Q: What is the target, and where is the site?

A: It is a Lentilactobacillus protein with a HicB-like antitoxin domain. The site spans helix, strand and loop residues. Structures and binding effects here all come from predictions of the complex, not from measurements.

Q: Here is the target: MVKENARKLTYPIILHHEEIGYSVEIPDIDGAWTRGITKEEALNKAKNIIGTALIDQSKCPKPTPLKDIILSSNNGDAKTTVTVDMDYYQQLMSGKATRRKNA

And the starting antibody Fv: VH: QVQLVQSGAEVKKPGSSVKVSCKASGYTFRYFDIEWVRQAPGQGLEWMGIISISMDETDYNQRFKGRVTITADESTSTAYMELSSLRSEDTAVYYCARPNYYLGAAFDLWGQGTLVTVSS VL: DIVMTQTPLSLSVTPGQPASISCRSSQSLVLSAGKNLLHWYLQKPGQSPQLLIYEVSKRFSGVPDRFSGSGSGTDFTLKISRVEAEDVGVYYCMQTRKIRATFGQGTKLEIK

Co-folded model of the target and the binder:
């Protein structure tokens, strides 16, 4: 069985610095929000949310250009993009991939 | 079937430790966190701590500082909560729960609870 | 930590009558996108808590439409339009605005 080429999806996110930890909003994935104790954890969870939300989708939401994301307050918010390797998530869901921290 | 199944009830002496297990099934364990909550008899719910499975990172309620250790084993899809230096006030039902980040981190899945009784 | 205060702590309700439970937080539970991270649970006698309402007003799967939630910021309400015998238990509000989640004290609902 031949695997398909790797598919990578890139979406903008809004990173909020909290008193303890970080939270992430993902504007293009309805209902999507996550958090982490560290910035790295919050970003990894954001990738997981995107991966699991879209793994079975034939049509994915169009990414909002980062320039169009308007930060609503001056409370330490930042905007950036995250890129998700959908082939990695497909393999993890089936139990075939080795664990990796940045997947 | 999506579920969290906890280890059985325990009776402990003051000063000892207890380790409660929480085995997940029916979902991809590493994509979710596990949180621990306890409930003393006739009392409300008290949050104890959280583990990020994928990052092996934890945070604890300061009330338990130094006495609670939360760990996980991905190979068995099992989380653990260990409470040391047990006192009679630690008599409670201990729950594990899963936050669902599509639901604002609400706990959509709870273990059945593990009664820990601390008595001399 | 965010303190969650429920009122009343106990309700005794005639079957078929409405019930209302209030929850107040010591800090705002709002995210910048307007989402409020306040949830409601029911713990029936002898059972684990079960999710009823998430994000203020959204009913969890399988929850009857007689349960509704409202509020924003620091003041939130759970309503049961017609109380049934199966609604007996303790109701908790919970916030997830911060990593260290906190619960209200609980409201015990009884049928009289």
């Amino acid at each position: 069985m031949v695997k398909e080429n790797a598919r990578k999806l890139t979406y903008p996110i809004i990173l909020h610095h909290e008193e303890i930890g970080y939270s992430v909003e993902i504007p293009d994935i309805d209902g999507a929000w996550t958090r982490g104790i560290t910035k790295e954890e919050a970003l990894n969870k954001a990738k997981n949310i995107i991966g699991t939300a879209l793994i079975d989708q034939s049509k994915c939401p169009k990414p909002t250009p980062l320039k169009d994301i308007i930060l609503s307050s001056n409370n330490g918010d930042a905007k950036t993009t995250v890129t998700v390797d959908m082939d990695y998530y497909q393999q993890l869901m089936s139990g075939k991939a080795t664990r990796r921290k940045n997947a | 079937q999506v579920q969290l199944v906890q280890s059985g009830a325990e009776v402990k002496k003051p000063g000892s430790s207890v380790k409660v297990s929480c085995k997940a099934s029916g979902y991809t364990f590493r994509y979710f966190d596990i949180e621990w909550v306890r409930q003393a008899p006739g009392q409300g719910l008290e949050w104890m701590g959280i583990i990020s499975i994928s990052m092996d990172e934890t945070d604890y309620n300061q009330r338990f500082k130094g006495r609670v250790t939360i760990t996980a084993d991905e190979s068995t899809s099992t989380a653990y909560m260990e409470l040391s230096s047990l006192r009679s006030e630690d008599t409670a039902v201990y729950y594990c729960a899963r936050p669902n980040y599509y639901l604002g981190a609400a706990f959509d899945l709870w273990g059945q609870g593990t009664l820990v009784t601390v008595s001399s | 930590d965010i303190v969650m205060t429920q009122t009343p702590l106990s309700l005794s309700v005639t079957p078929g009558q409405p019930a209302s439970i209030s929850c107040r937080s010591s800090q705002s539970l709002v995210l910048s996108a307007g989402k409020n991270l306040l949830h409601w649970y029911l713990q029936k006698p002898g059972q684990s808590p079960q999710l009823l309402i998430y994000e203020v007003s959204k009913r969890f799967s399988g929850v009857p439409d007689r349960f509704s939630g409202s509020g924003s910021g620091t003041d939130f309400t759970l309503k049961i339009s017609r109380v049934e015998a199966e609604d007996v238990g303790v109701y908790y509000c919970m916030q997830t605005r911060k990593i260290r989640a906190t619960f209200g004290q609980g409201t015990k609902l009884e049928i009289k």

With each chain numbered sequentially, what does heavy E57K do?

A: The starting antibody has no reliable placement on the target, so this CDR-H2 glutamate has no assignable partners. Computed binding goes down with the charge reversal, and placement stays uncertain.

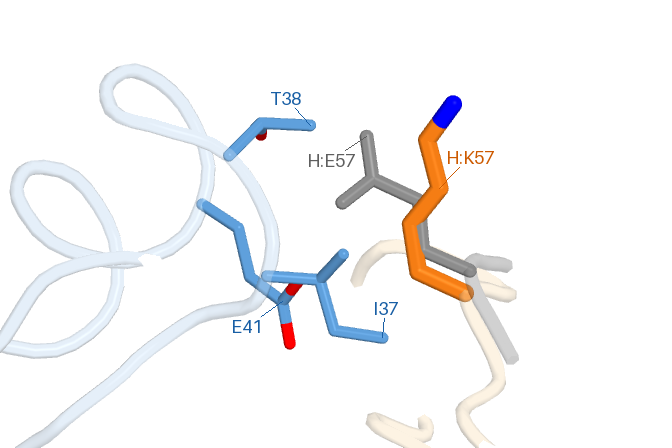
Heavy E57K near target I37, T38 and E41, with the old side chain gray, the new one orange and target residues blue. Here and below, any dashes link polar atoms that lie close in one sampled model; the text follows the consensus of the predictions, so the two can differ.

Q: What about heavy D33N/M55A?

A: These swaps remove a CDR-H1 charge and shorten a CDR-H2 side chain, neither with known contacts. Together they are predicted to be harmful, with no dependable structure to show why.

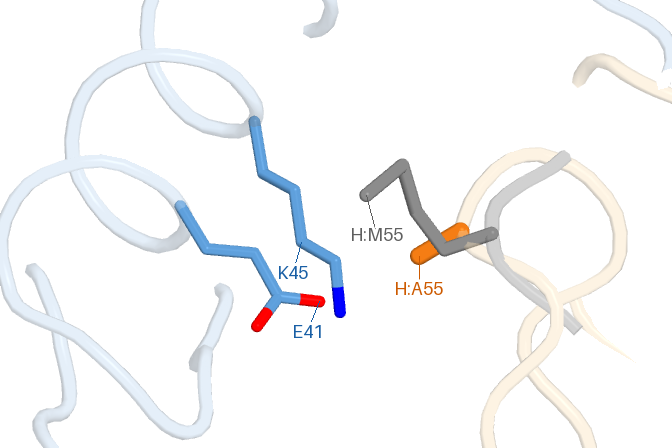
Heavy M55A near target E41 and K45, with the old binder laid onto the new pose.

Q: And heavy E57K with light K98R?

A: The added swap keeps a positive charge in CDR-L3, and both old residues' partners are unknown. The modelled interaction is weaker than at the start, and the pose remains unsettled.

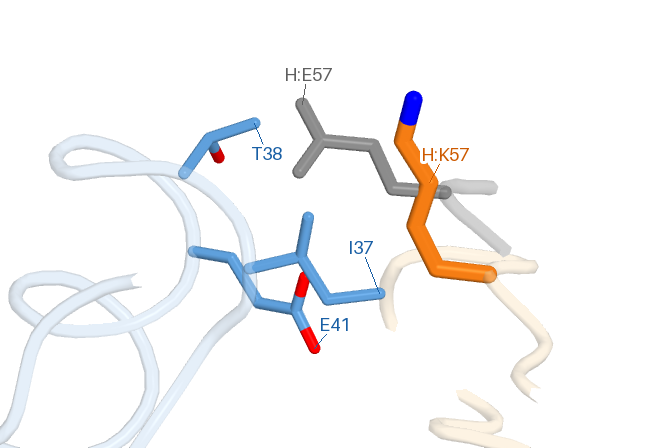
Heavy E57K beside target I37, T38 and E41.

Q: How does light T96D/I99Q fare?

A: It makes CDR-L3 more polar at positions with no established contacts. This design is less likely to bind, by the model, which still cannot place it.

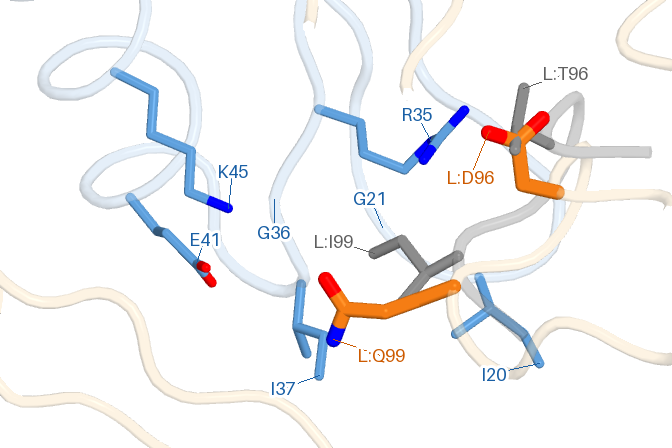
Light T96D/I99Q near target I20, R35 and I37.

Q: What happens with heavy S52K/E57T?

A: CDR-H2, its contacts undefined, gains a positive charge and loses a negative one. Computed binding goes down, and neither swap can be singled out.

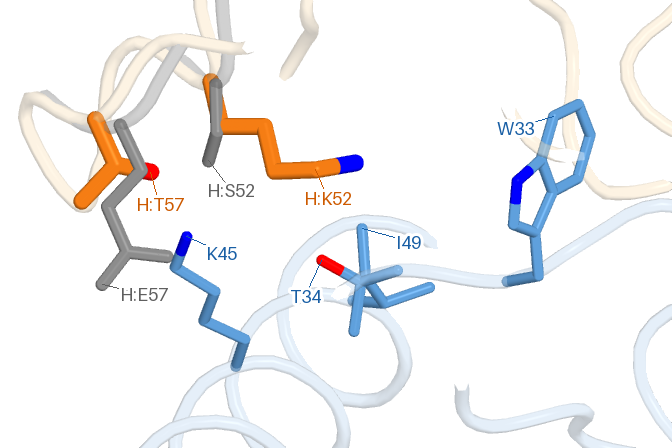
Heavy S52K/E57T near target W33, T34, K45 and I49, with the old binder laid onto the new pose.

Q: And heavy S54W?

A: A small CDR-H2 residue with no known partner becomes a bulky aromatic. The swap is predicted to be harmful, though the structure is too uncertain to explain it.

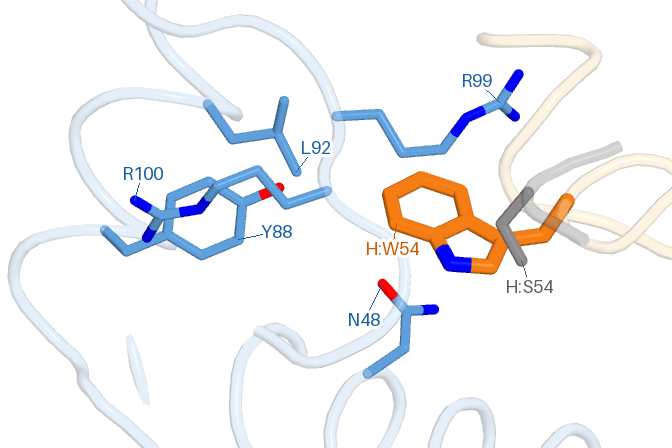
Heavy S54W near target N48, Y88, L92 and R99.

Q: What about heavy A105W with light T96Q?

A: These enlarge residues in CDR-H3 and CDR-L3 whose contacts are unresolved. The modelled interaction gets weaker, again without a clear pose. The start remains the best design so far.

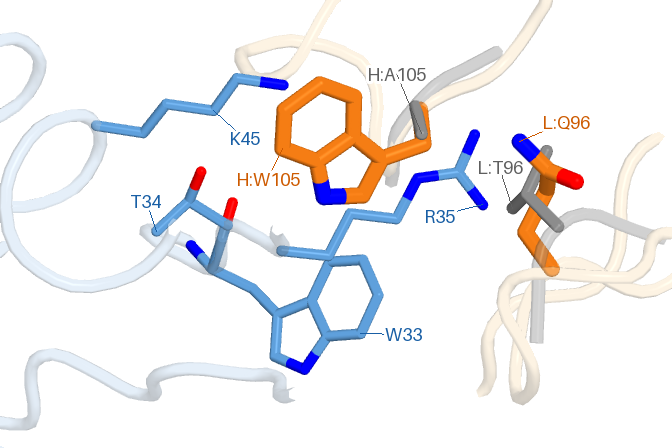
Heavy A105W and light T96Q near target W33, R35 and K45.

Q: What does light K35Y do?

A: It replaces a CDR-L1 lysine with no assignable partner. Computed binding is about unchanged. The tyrosine only grazes target E25 and G31, and it is not kept.

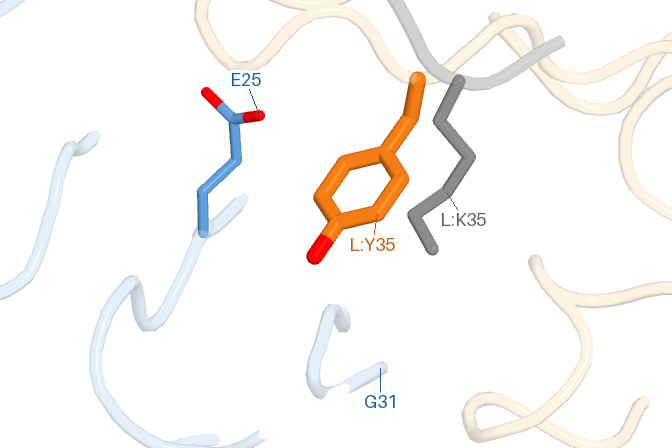
Light K35Y beside target E25 and G31.

Q: And heavy Y31D?

A: This CDR-H1 tyrosine also lacks defined contacts. With aspartate, computed binding goes up sharply. The new residue lies against target R99 and forms a salt bridge with it, a charge pairing that probably helps fix the antibody's orientation. This becomes the best design so far.

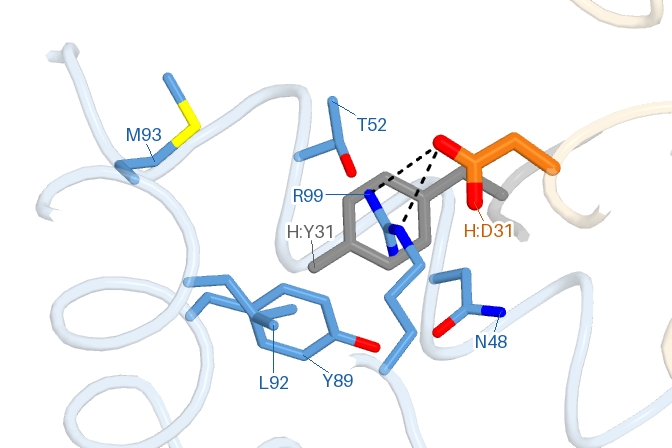
Heavy Y31D near target N48, T52 and R99.

Q: What about adding heavy P99E?

A: The CDR-H3 proline makes no consistent contact with the target. The modelled interaction gets stronger, and the swap is kept. Glutamate forms salt bridges with target R35 and K45, and pairing with these basic side chains likely explains the gain. Elsewhere, heavy Y101 gains a hydrogen bond to target N48, and heavy D59 trades target I37 for I20. Heavy E57 loses a hydrogen bond to target T38 but escapes the like charge of target E41.

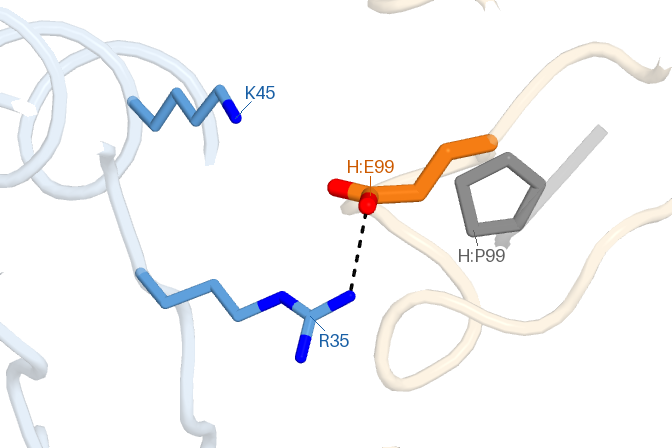
Heavy P99E with target R35 and K45.

Q: How does light T96Y fare?

A: The CDR-L3 threonine makes a backbone hydrogen bond to target R35. Replacing it is predicted to be harmful. Tyrosine touches and hydrogen-bonds to that arginine, but light K98 loses its own backbone bond there. Light I99 also parts from target I37, and heavy M55 from target E40. The larger ring may displace its neighbours, and it is dropped.

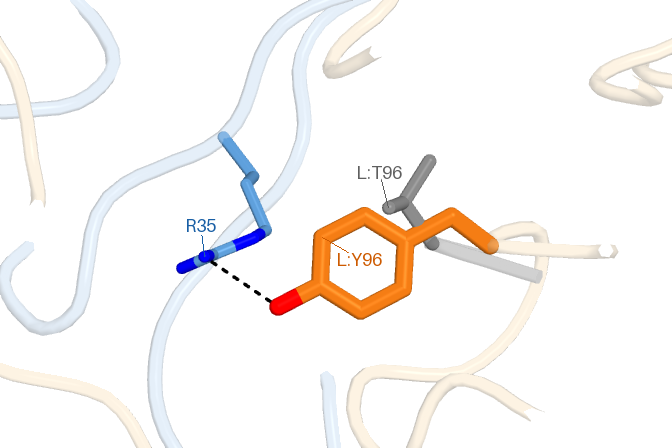
Light T96Y beside target R35.

Q: What happens with heavy Y101R?

A: This CDR-H3 tyrosine rests on target K45, N48 and I49 and hydrogen-bonds to N48. The design is far less likely to bind, by the model, and loses its reliable placement. Arginine probably cannot reproduce the ring's fit against the helix.

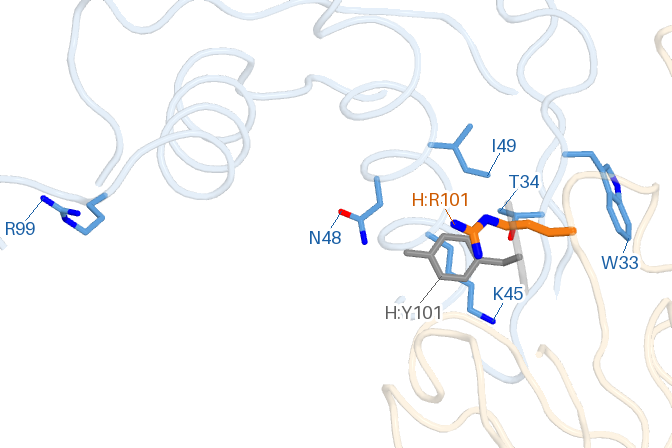
Heavy Y101R near target K45, N48 and I49.

Q: And heavy Y101I with light I99Q?

A: Along with that tyrosine, this replaces a CDR-L3 isoleucine touching target I20, R35 and I37. Computed binding goes down steeply, and no trustworthy pose remains. Both swaps may cost nonpolar contact, but their effects cannot be separated.

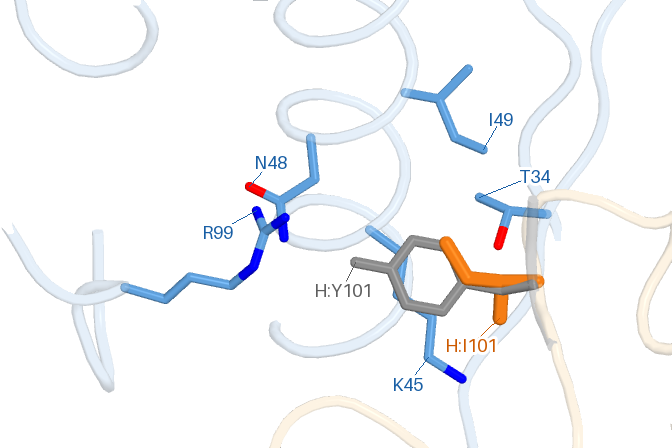
Heavy Y101I near target K45, N48 and I49, with the variant laid onto the earlier design's pose.

Q: What does light L31V do?

A: The CDR-L1 leucine contacts target E25 and W33. Shortening it is predicted to be helpful, so valine is carried forward. It retains only the W33 contact, while light S32 trades a backbone hydrogen bond with target E25 for a bond to the backbone of target G31. Heavy M55 reaches target T38, although heavy E35 loses its salt bridge to target R35 and heavy A105 leaves target W33. The smaller residue may let the loop settle better, but these mixed changes give no clear explanation.

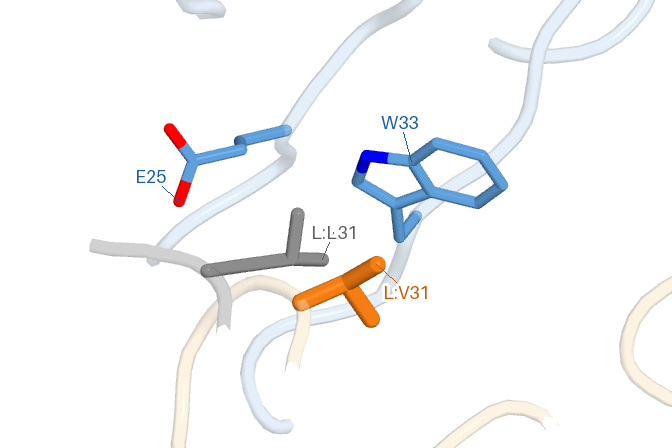
Light L31V with target E25 and W33.

Q: What about heavy Y101G?

A: The tyrosine still lies against target K45, N48 and I49. Without its side chain, the modelled interaction gets much weaker and the pose becomes uncertain. Every replacement tried fits the idea that this spot needs the ring, its hydroxyl or both.

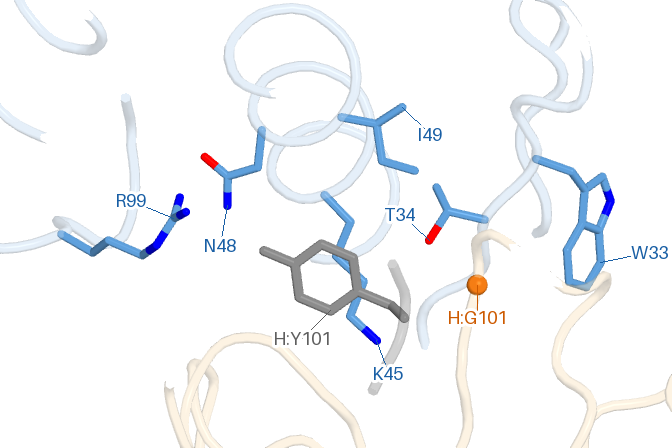
Heavy Y101G near target K45, N48 and I49.

Q: And light R100K?

A: The CDR-L3 arginine leans on target I20. Computed binding stays about level. Lysine makes no lasting contact, which suggests that this one contributes little. The best design so far keeps arginine.

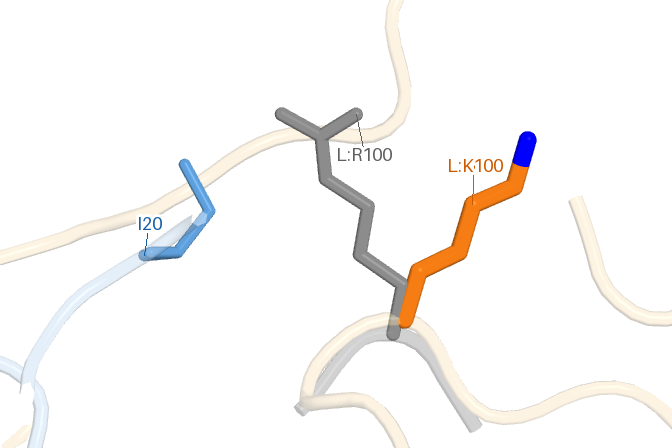
Light R100K beside target I20.

Q: How does light L37A/A101N fare?

A: Light L37, in CDR-L1, touches target W33, while light A101, in CDR-L3, has no regular partner. Computed binding goes up, and both swaps are kept. The new alanine still meets target W33, and the asparagine hydrogen-bonds to target R35. That arginine also regains its salt bridge with heavy E35 and contacts heavy A105. Light K35 gains a hydrogen bond to the backbone of target D30, while light I99 loses target I37. A fuller set of partners for target R35 is a plausible reason, though neither swap is tested alone.

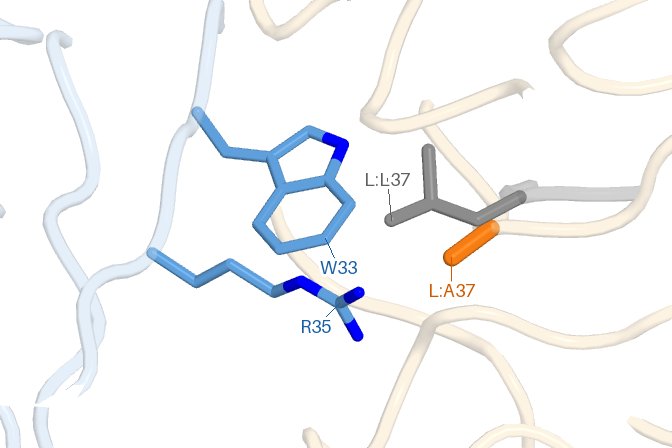
Light L37A near target W33 and R35.

Q: Which design is best overall?

A: The one combining heavy Y31D/P99E with light L31V/L37A/A101N. Its interface is confidently predicted, and its computed binding is far above that of the start.

Its sequence is: VH: QVQLVQSGAEVKKPGSSVKVSCKASGYTFRDFDIEWVRQAPGQGLEWMGIISISMDETDYNQRFKGRVTITADESTSTAYMELSSLRSEDTAVYYCARENYYLGAAFDLWGQGTLVTVSS VL: DIVMTQTPLSLSVTPGQPASISCRSSQSLVVSAGKNALHWYLQKPGQSPQLLIYEVSKRFSGVPDRFSGSGSGTDFTLKISRVEAEDVGVYYCMQTRKIRNTFGQGTKLEIK

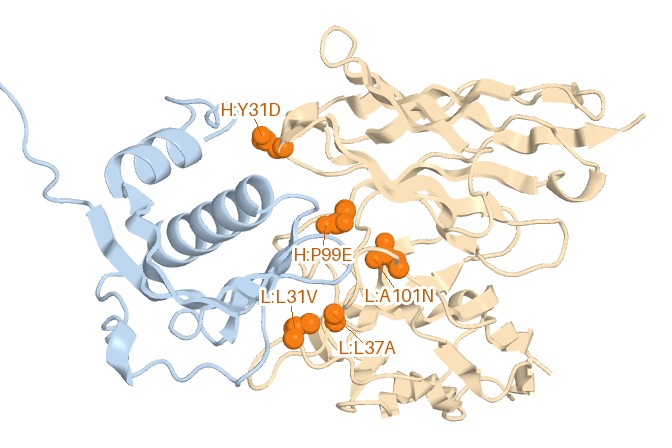
The final complex, with the target pale blue, the binder pale orange and side chains that differ from the start as orange spheres.

Q: What does this target want from a binder?

A: The predictions favor acidic side chains facing its basic ones: heavy D31 at target R99, and heavy E99 at target R35 and K45. In the final model, heavy D33 also pairs with target K45, while heavy E35 and the polar light N101 engage target R35.

They also favor tyrosine at heavy 101, against the helix at target K45, N48 and I49, with heavy Y102 alongside reaching target T52. Near target W33 they lean toward small nonpolar residues, light V31 and A37, though the alanine's evidence comes from a paired swap.

They argue against replacing heavy Y101 or putting a bulky ring at light 96, where a new contact comes with losses elsewhere. The CDR-H2 swaps tried also fare worse in the model, but only in designs too poorly placed to yield a structural rule.